# Fitting a nanobody to the helices and strand edge of a BolA protein

How does a small binder hold a surface that asks for several kinds of chemistry at once? Our target, a BolA family transcriptional regulator from Burkholderiales, offered helices bearing charged, aromatic and aliphatic side chains, right beside a strand with backbone groups available for hydrogen bonding. A partner had to cover the greasy parts while compensating the polar ones for the water they lost.

The target sequence was: MNTLAITAPNMEQRLREKLTPTALQVLDESHAHDGHAGANGTGFGTHFRVRIASPMFTGLPRVRQHRLVYDALQEFIDRGAHAIAIEIL

The starting nanobody, our first lead, was: EVQLQESGGGLVQAGGSLRLSCAASGRTSSIATMGWFRQAPGKEREFVAEILSKPGFMYYADSVKGRFTISRDNAKNTVYLQMNSLKPEDTAVYYCAASEEIFSEMKYWGQGTQVTVSS

The predicted pose of the binder on its target:
């Protein structure tokens, strides 16, 4: 199994597969943090922002919606994504 | 048991900034998540932002996106809320909250700190 690259396009693909979003934007904000602890020089992003709406959120309390996004991105988190900001639309 | 103490509230002009702090004490090693909620007069308490202890996963309410940033200093068991571009609508009592379990209702609450944004 190959190592998953921590990039905005890969995160977008995973979120589309898992959550069937009606709106989705993943921003790589690593350049805003290049002089900070998150910048690591590997070519992988360190700081991301996810804006997402999904029919799977309908009727769920906030904590359940948060869990769905977390679970969908679990492999990126496990591989060392430093900071992921989630905005549920 | 976990105790939370907020600080940093106050009066600020619209367009201004404030940084809230929340220091945790007690059994802090059991904290899995910390966050901020707020309650304006006559309104229900609402979610503002949350940060998981591990990994660095942050959540923001739509009403504060792009203006507020949550961060954590693990060495000090302190969570911060940087509030920029403040609006009169941000006027509220801000509460720090924490839980031992992620994705659960918050278990521990601070007493709150008042933020007043004047036009």
């Amino acid at each position: 199994m190959n190592t998953l690259a921590i990039t905005a396009p890969n995160m977008e693909q995973r979120l589309r597969e898992k959550l069937t979003p009606t709106a989705l934007q993943v921003l790589d904000e690593s350049h805003a943090h290049d002089g900070h602890a998150g910048a690591n020089g590997t070519g992988f992003g360190t700081h991301f922002r996810v804006r997402i709406a999904s029919p799977m959120f309908t009727g769920l309390p906030r904590v359940r919606q948060h869990r769905l996004v977390y679970d969908a991105l679990q492999e990126f988190i496990d591989r060392g994504a430093h900071a992921i900001a989630i905005e549920i639309l | 048991e976990v105790q939370l103490q907020e600080s940093g509230g106050g009066l600020v002009q619209a367009g201004g900034s404030l940084r809230l702090s929340c220091a945790a004490s007690g059994r802090t090693s059991s904290i899995a998540t910390m966050g901020w909620f707020r309650q304006a007069p006559g309104k229900e308490r609402e979610f503002v932002a949350e940060i998981l202890s591990k990994p660095g996963f942050m959540y923001y309410a739509d009403s504060v996106k792009g203006r507020f940033t949550i961060s954590r200093d693990n060495a000090k068991n302190t969570v911060y809320l940087q509030m920029n571009s403040l609006k009169p609508e941000d006027t509220a009592v801000y509460y720090c909250a924490a839980s031992e379990e992620i994705f659960s209702e918050m278990k521990y609450w601070g007493q709150g700190t008042q933020v007043t944004v004047s036009s």

Residues are numbered sequentially along each chain, with no antibody numbering scheme. Nothing here was measured: the structures were computed, and every effect on binding was judged from how a model rated the predicted interface.

## 1. F103D

We began in the binder's CDR3, where F103 lay against the target's H66, R67 and Y70. With F103D, the nanobody was predicted to bind far more weakly, and the model could no longer place it reliably. An aspartate near an arginine may sound attractive, but it probably could not replace the broad nonpolar face of the ring.

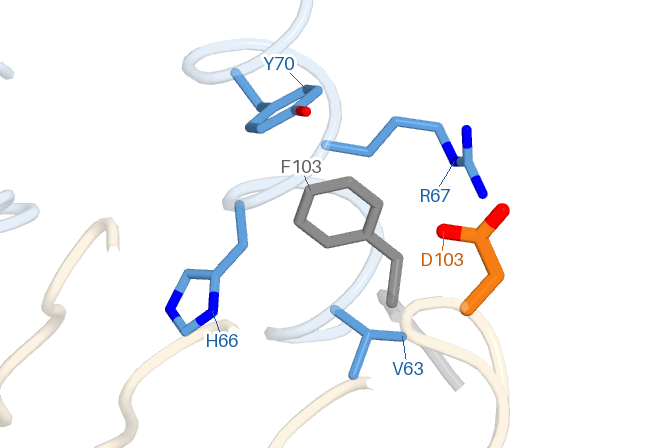
F103D overlaid on the lead's pose near target V63, H66, R67 and Y70, with the old side chain gray, the new one orange and target residues blue. Only one of the repeated predictions is pictured each time, with dashes for its possible hydrogen bonds; the description keeps to bonds found in a majority of the models.

## 2. F57V/F103L

This design exchanged two rings for aliphatic groups: F103, and CDR2's F57, which touched the target's Y70, L73, I77, I84 and I86. The modelled interface deteriorated sharply, leaving no trustworthy binding mode. Both replacements were hydrophobic, so lost size or shape may have mattered, but this design could not tell us at which position.

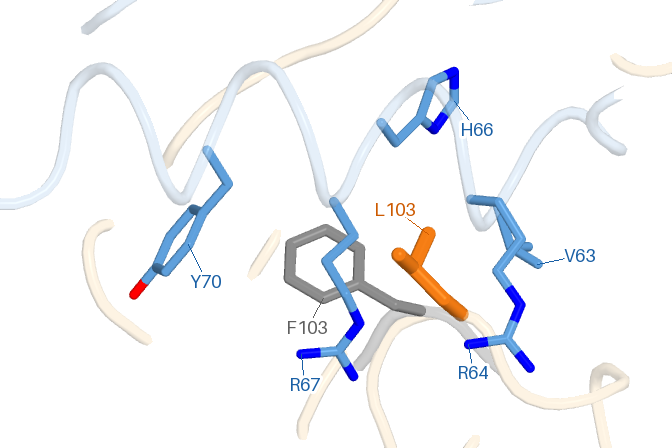
F103L overlaid on the lead's pose, with target H66, R67 and Y70.

## 3. Y59H

The binder's Y59, in CDR2, hydrogen-bonded to the backbone of target H66 and rested against H66 and I86. Y59H was predicted to weaken binding greatly, and the placement became uncertain. Histidine is shorter and more polar, so it plausibly could neither reach that backbone nor cover the isoleucine as well.

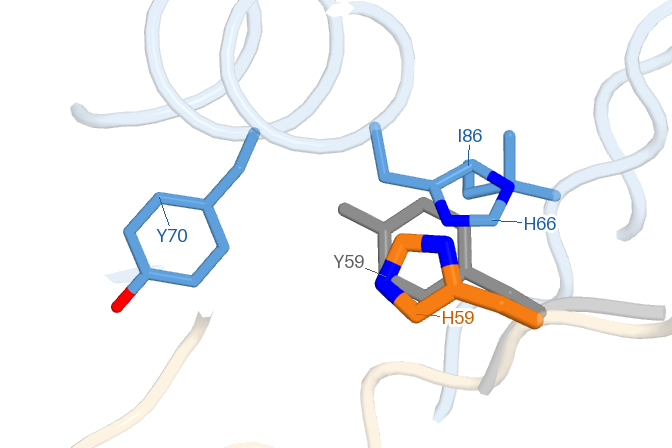
Y59H, with target H66, Y70 and I86.

## 4. S104L

Next came S104L, at a CDR3 serine that only grazed the target's V63. Binding was predicted to be severely impaired, with no dependable pose. So faint a contact did not explain the result; perhaps leucine crowded the interface or disturbed the loop carrying F103.

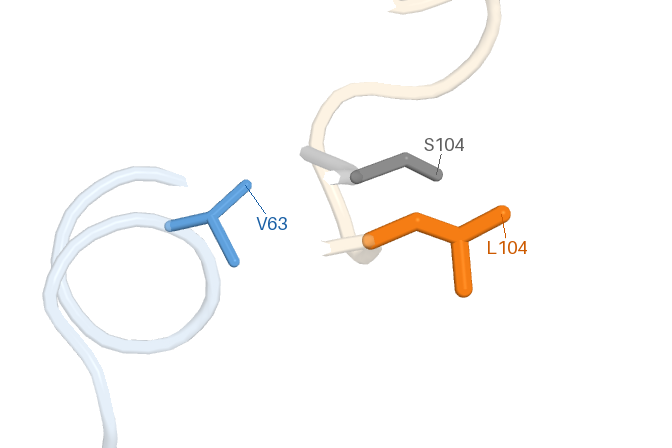
S104L beside target V63.

## 5. E50D/F103L

Here E50D shortened the CDR2 glutamate that formed a salt bridge with target R62, while F103L again replaced the ring on the target's helix. The pair was predicted to bind much more weakly, and its orientation was unresolved. Aspartate kept the charge and might have lacked the reach, but we could not separate that from the loss of the ring.

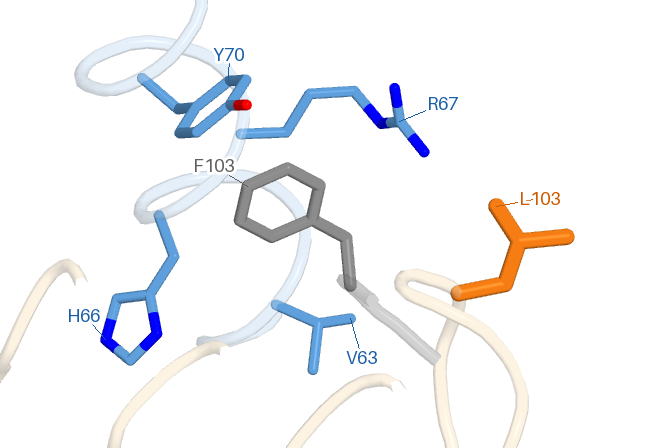
F103L overlaid on the lead's pose, near target V63, H66, R67 and Y70.

## 6. F57D/Y59K

Both mutations put charges into CDR2, one where F57 covered the target's hydrophobic patch around I77, the other where Y59 met target H66 and I86. The modelled interface deteriorated drastically, and no convincing complex emerged. Burying a charge against nonpolar groups is costly, and either mutation could have incurred that cost.

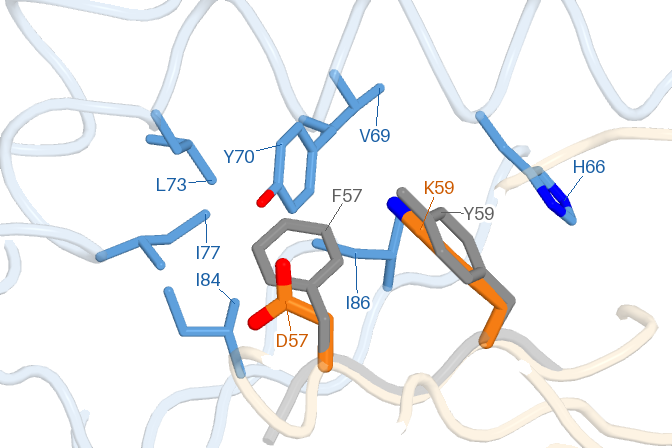
F57D/Y59K overlaid on the lead's pose, with target H66, Y70, I77, I84 and I86.

## 7. P55T/F57Y

The binder's P55 touched target Y70 and I77, sharing both with F57. Together, P55T and F57Y were predicted to impair binding heavily, and the model did not settle on a pose. Each brought a hydroxyl to a greasy surface, and removing proline may also have loosened CDR2. Their separate effects remained unknown.

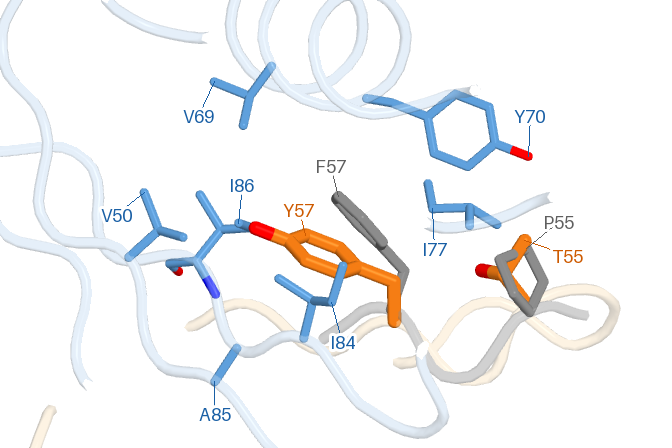
P55T/F57Y overlaid on the lead's pose, with target Y70, I77, I84 and I86.

## 8. F103S

What about a small, neutral residue where F103 met target H66, R67 and Y70? F103S was predicted to bind far more weakly, without a reliable placement. Since serine carries no charge, aspartate's charge was unlikely to have been the whole problem earlier. Both removed the ring.

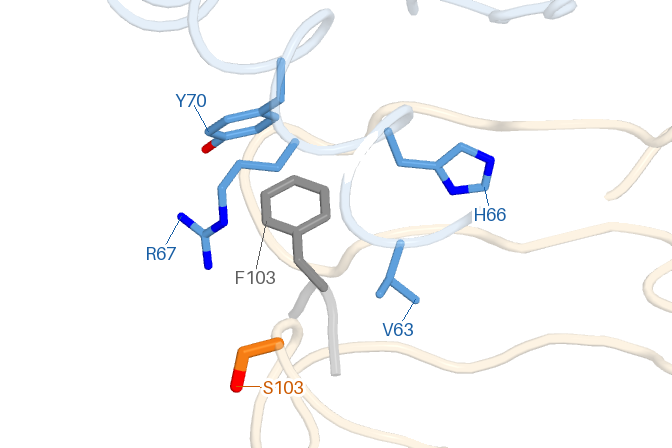
F103S overlaid on the lead's pose, beside target H66, R67 and Y70.

## 9. F103V

F103V presented a compact, branched hydrocarbon to the same target residues. A steep loss of binding was predicted, and the pose was again uncertain. Valine restored nonpolar character, but was probably too short to span the helix surface that phenylalanine had covered.

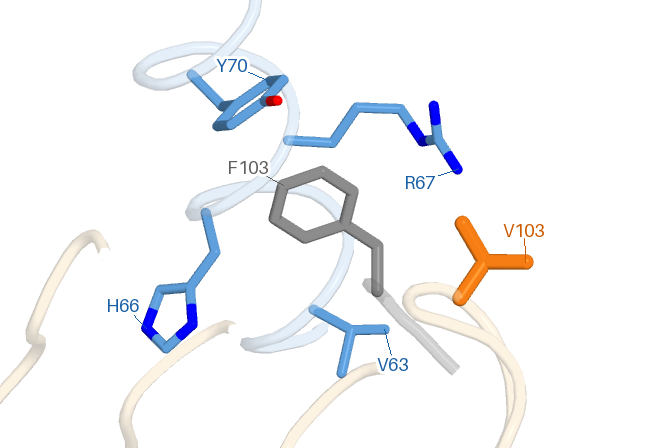
F103V overlaid on the lead's pose, facing target H66, R67 and Y70.

## 10. G56L/Y59E

The binder's G56, in CDR2, made a backbone hydrogen bond with target I84, while Y59 engaged H66 and I86. G56L/Y59E was predicted to weaken binding, although the complex remained defined.

L56 kept the backbone bond and added contact with target A83. E59 touched target H66, I86 and I88 and hydrogen-bonded to H66, but the tyrosine's bond to that residue's backbone was gone. A carboxylate beside isoleucines was a plausible liability, though the mutations were not tested apart.

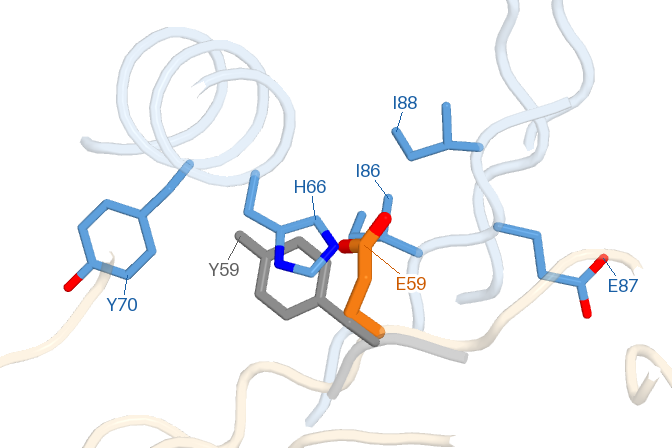
Y59E, with target H66, I86 and I88.

## 11. F103L

Now F103L stood alone, replacing the ring against target H66, R67 and Y70. It was predicted to impair binding severely, leaving no credible pose. Even a sizeable hydrophobic group apparently could not stand in for the flat ring. This mutation was also enough to account for designs 2 and 5, so those told us little about F57V or E50D.

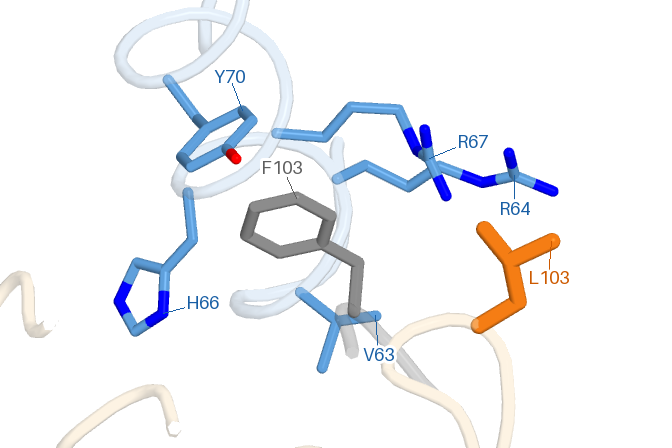
F103L overlaid on the lead's pose, among target V63, H66, R67 and Y70.

## 12. G56R

G56R placed a long, charged side chain on the glycine whose backbone paired with target I84. This design was predicted to bind more tightly and became the current lead.

R56 preserved the backbone bond and gained contact with target A83. No salt bridge appeared, so the benefit probably came from the hydrocarbon stem covering alanine, or from a backbone less flexible than glycine's.

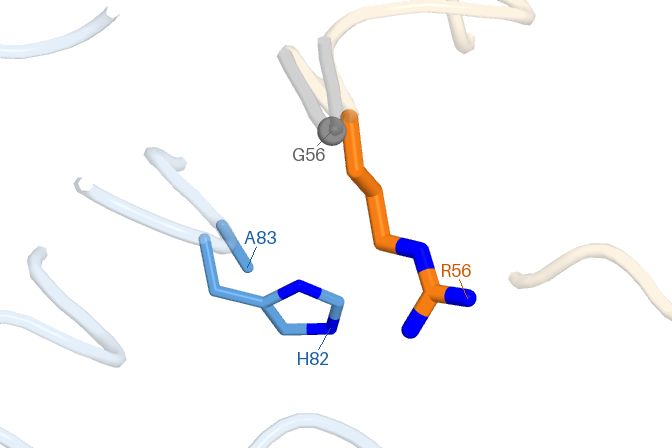
G56R, with target H82 and A83.

## 13. F103I/E105S

Back in CDR3, F103I replaced the ring on the target's helix, and E105S removed a glutamate that just brushed target V63. Relative to the current lead, the modelled interface deteriorated greatly and the pose became unreliable. Earlier single mutations made the missing phenylalanine the likelier cause, leaving E105S unjudged.

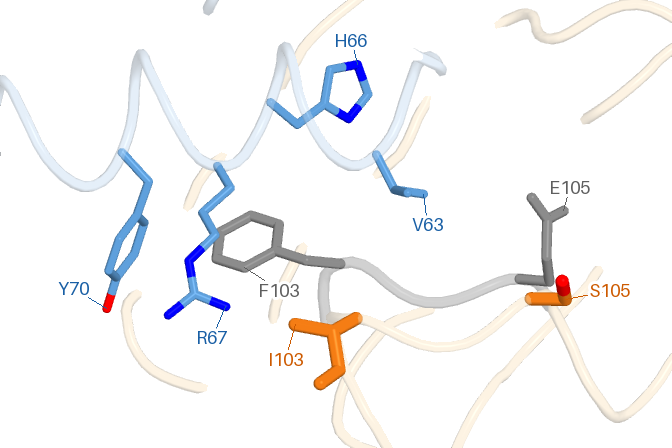
F103I/E105S overlaid on the lead's pose, with target V63, H66, R67 and Y70.

## 14. M58P/F103Y

CDR2's M58 made backbone hydrogen bonds with target I84 and I86 and touched A85. This design paired M58P with F103Y, which added a hydroxyl to the ring facing target H66, R67 and Y70. Binding was predicted to be much weaker, with no secure placement. Proline lacks an amide hydrogen and could have broken the strand pairing, so we could not conclude that tyrosine was unsuitable at 103.

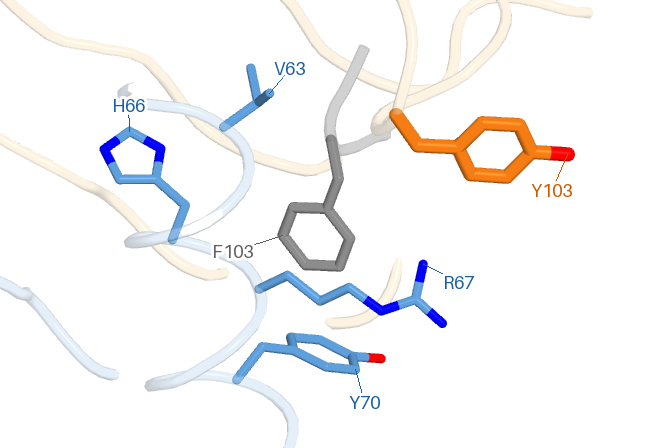
F103Y overlaid on the lead's pose, near target H66, R67 and Y70.

## 15. S53T

S53T added a methyl group to a CDR2 serine that had no persistent contact with the target. Predicted binding was essentially unchanged, and the current lead stayed. Threonine did not engage the target either, which fitted a position outside the interface. Elsewhere, the binder's K65 picked up contact with target L89, without evident benefit.

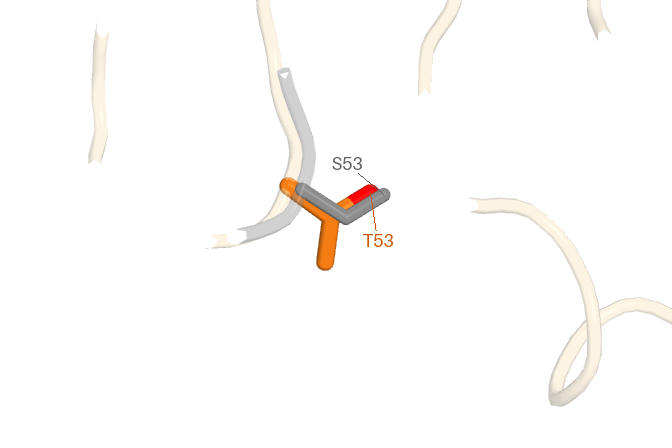
S53T, with no target residue near enough to be drawn.

## 16. F57L

F57L put a smaller aliphatic group where the ring touched target Y70, L73, I77, I84 and I86. The mutation was predicted to strengthen binding, and it joined R56 in the current lead.

L57 retained target Y70, I77 and I86 but gave up L73 and I84, while binder K65 reached target L89. That last contact had also appeared with S53T, so it was a weak explanation. More likely, leucine sat more comfortably between helix and strand despite touching less.

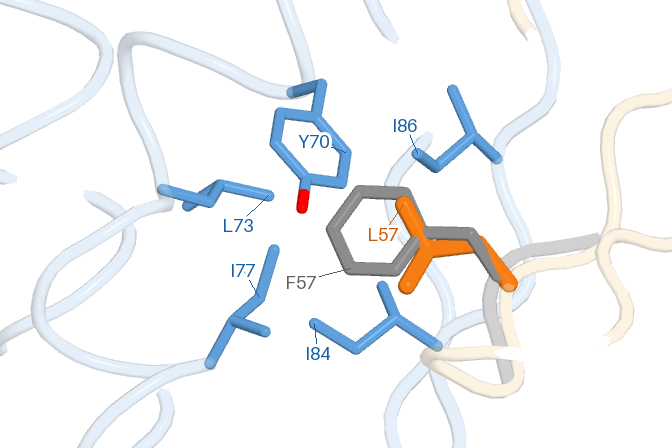
F57L, with target Y70, L73, I77, I84 and I86.

## 17. R56L/L57I

This design changed both R56, which lay on target A83 and paired with the I84 backbone, and L57, which touched Y70, I77 and I86. The modelled interface improved, and both mutations were carried forward in the current lead.

L56 kept arginine's contacts, suggesting that the charge was dispensable, and I57 regained target I84. Isoleucine's branching also suits a strand conformation, though neither mutation could take the credit alone. With L56 present here too, suspicion in design 10 fell more heavily on Y59E.

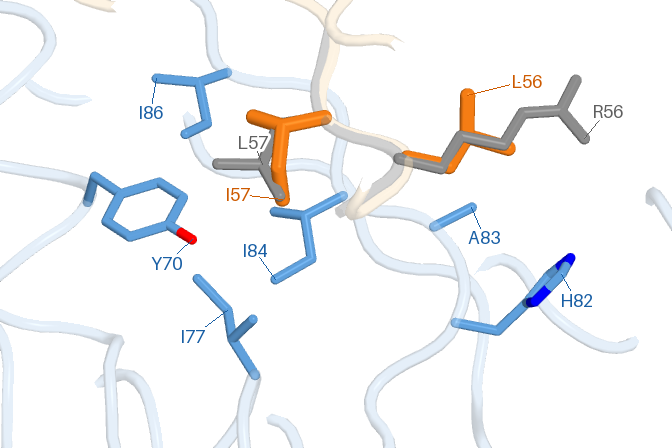
R56L/L57I, with target Y70, I77, A83, I84 and I86.

## 18. L52V/E105M

CDR2's L52 rested on target Y70, and CDR3's E105 skimmed target R62 and V63. With L52V/E105M, the nanobody was predicted to bind more weakly than the current lead.

Neither new side chain kept a lasting target contact. The binder's framework residues Y60 and D62 also lost their backbone hydrogen bonds with target I88. Valine was probably too short to reach Y70, but either mutation might have shifted the binder enough to fray the strand pairing.

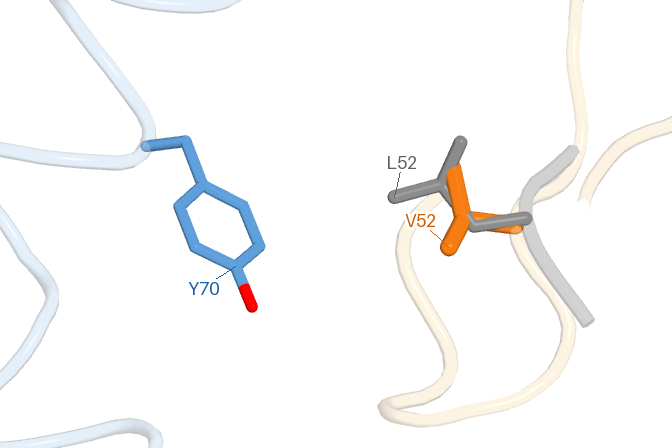
L52V beside target Y70.

## 19. I57N

I57N substituted an amide of similar size for the isoleucine nestled among target Y70, I77, I84 and I86. It was predicted to weaken binding drastically, and the model lost any clear placement. Asparagine would probably have shed water without finding hydrogen-bond partners in this largely nonpolar patch.

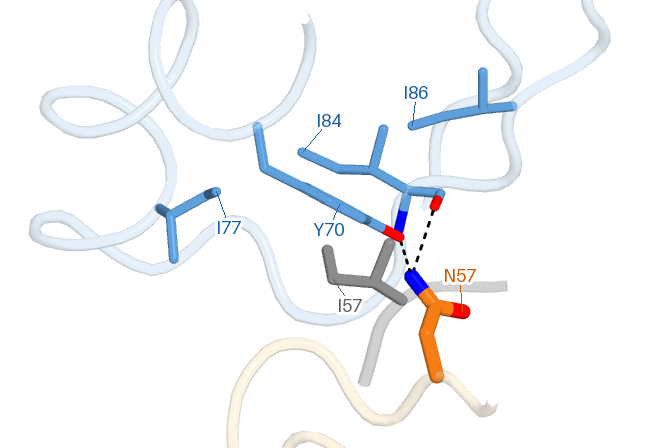
I57N, with target Y70, I77, I84 and I86.

## What this target asked of a binder

The best design overall was design 17, which differed from the start by G56L/F57I. It had a confidently modelled interface and was predicted to bind far more tightly than the starting nanobody.

Its sequence was: EVQLQESGGGLVQAGGSLRLSCAASGRTSSIATMGWFRQAPGKEREFVAEILSKPLIMYYADSVKGRFTISRDNAKNTVYLQMNSLKPEDTAVYYCAASEEIFSEMKYWGQGTQVTVSS

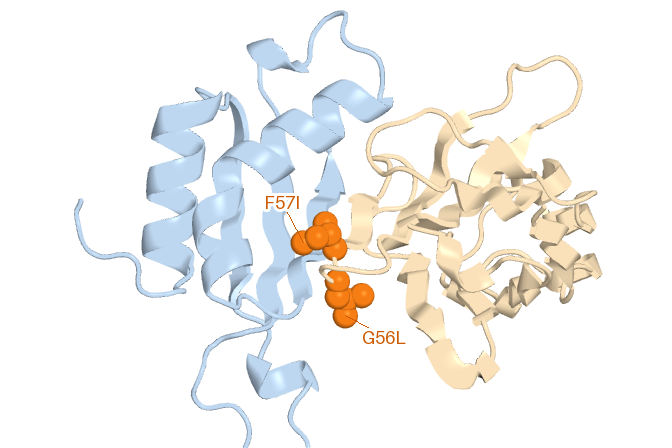
The final complex, with the target pale blue, the binder pale orange and side chains that differ from the start as orange spheres.

Along the target's strand, the predictions favored continuous backbone pairing, with binder L56, M58, Y60 and D62 bonding to target I84, I86 and I88. At binder position 56 they favored a side chain able to cover target A83. At 57 they preferred leucine or isoleucine, filling the hydrophobic patch between helix and strand.

On the helices, they favored keeping binder F103 against target H66, R67 and Y70, and binder Y59 bonded to the H66 backbone. The binder's L52 and P55 covered target Y70, while its E50, F37 and F47 surrounded target R62 with a salt bridge and aromatic faces. These supporting residues were never changed alone, so their requirements were less certain.

The predictions argued against small or aliphatic replacements at binder position 103, histidine at 59, leucine at 104, a polar group at 57 and, more tentatively, proline within the paired strand. They rewarded a close nonpolar fit beside intact backbone hydrogen bonds.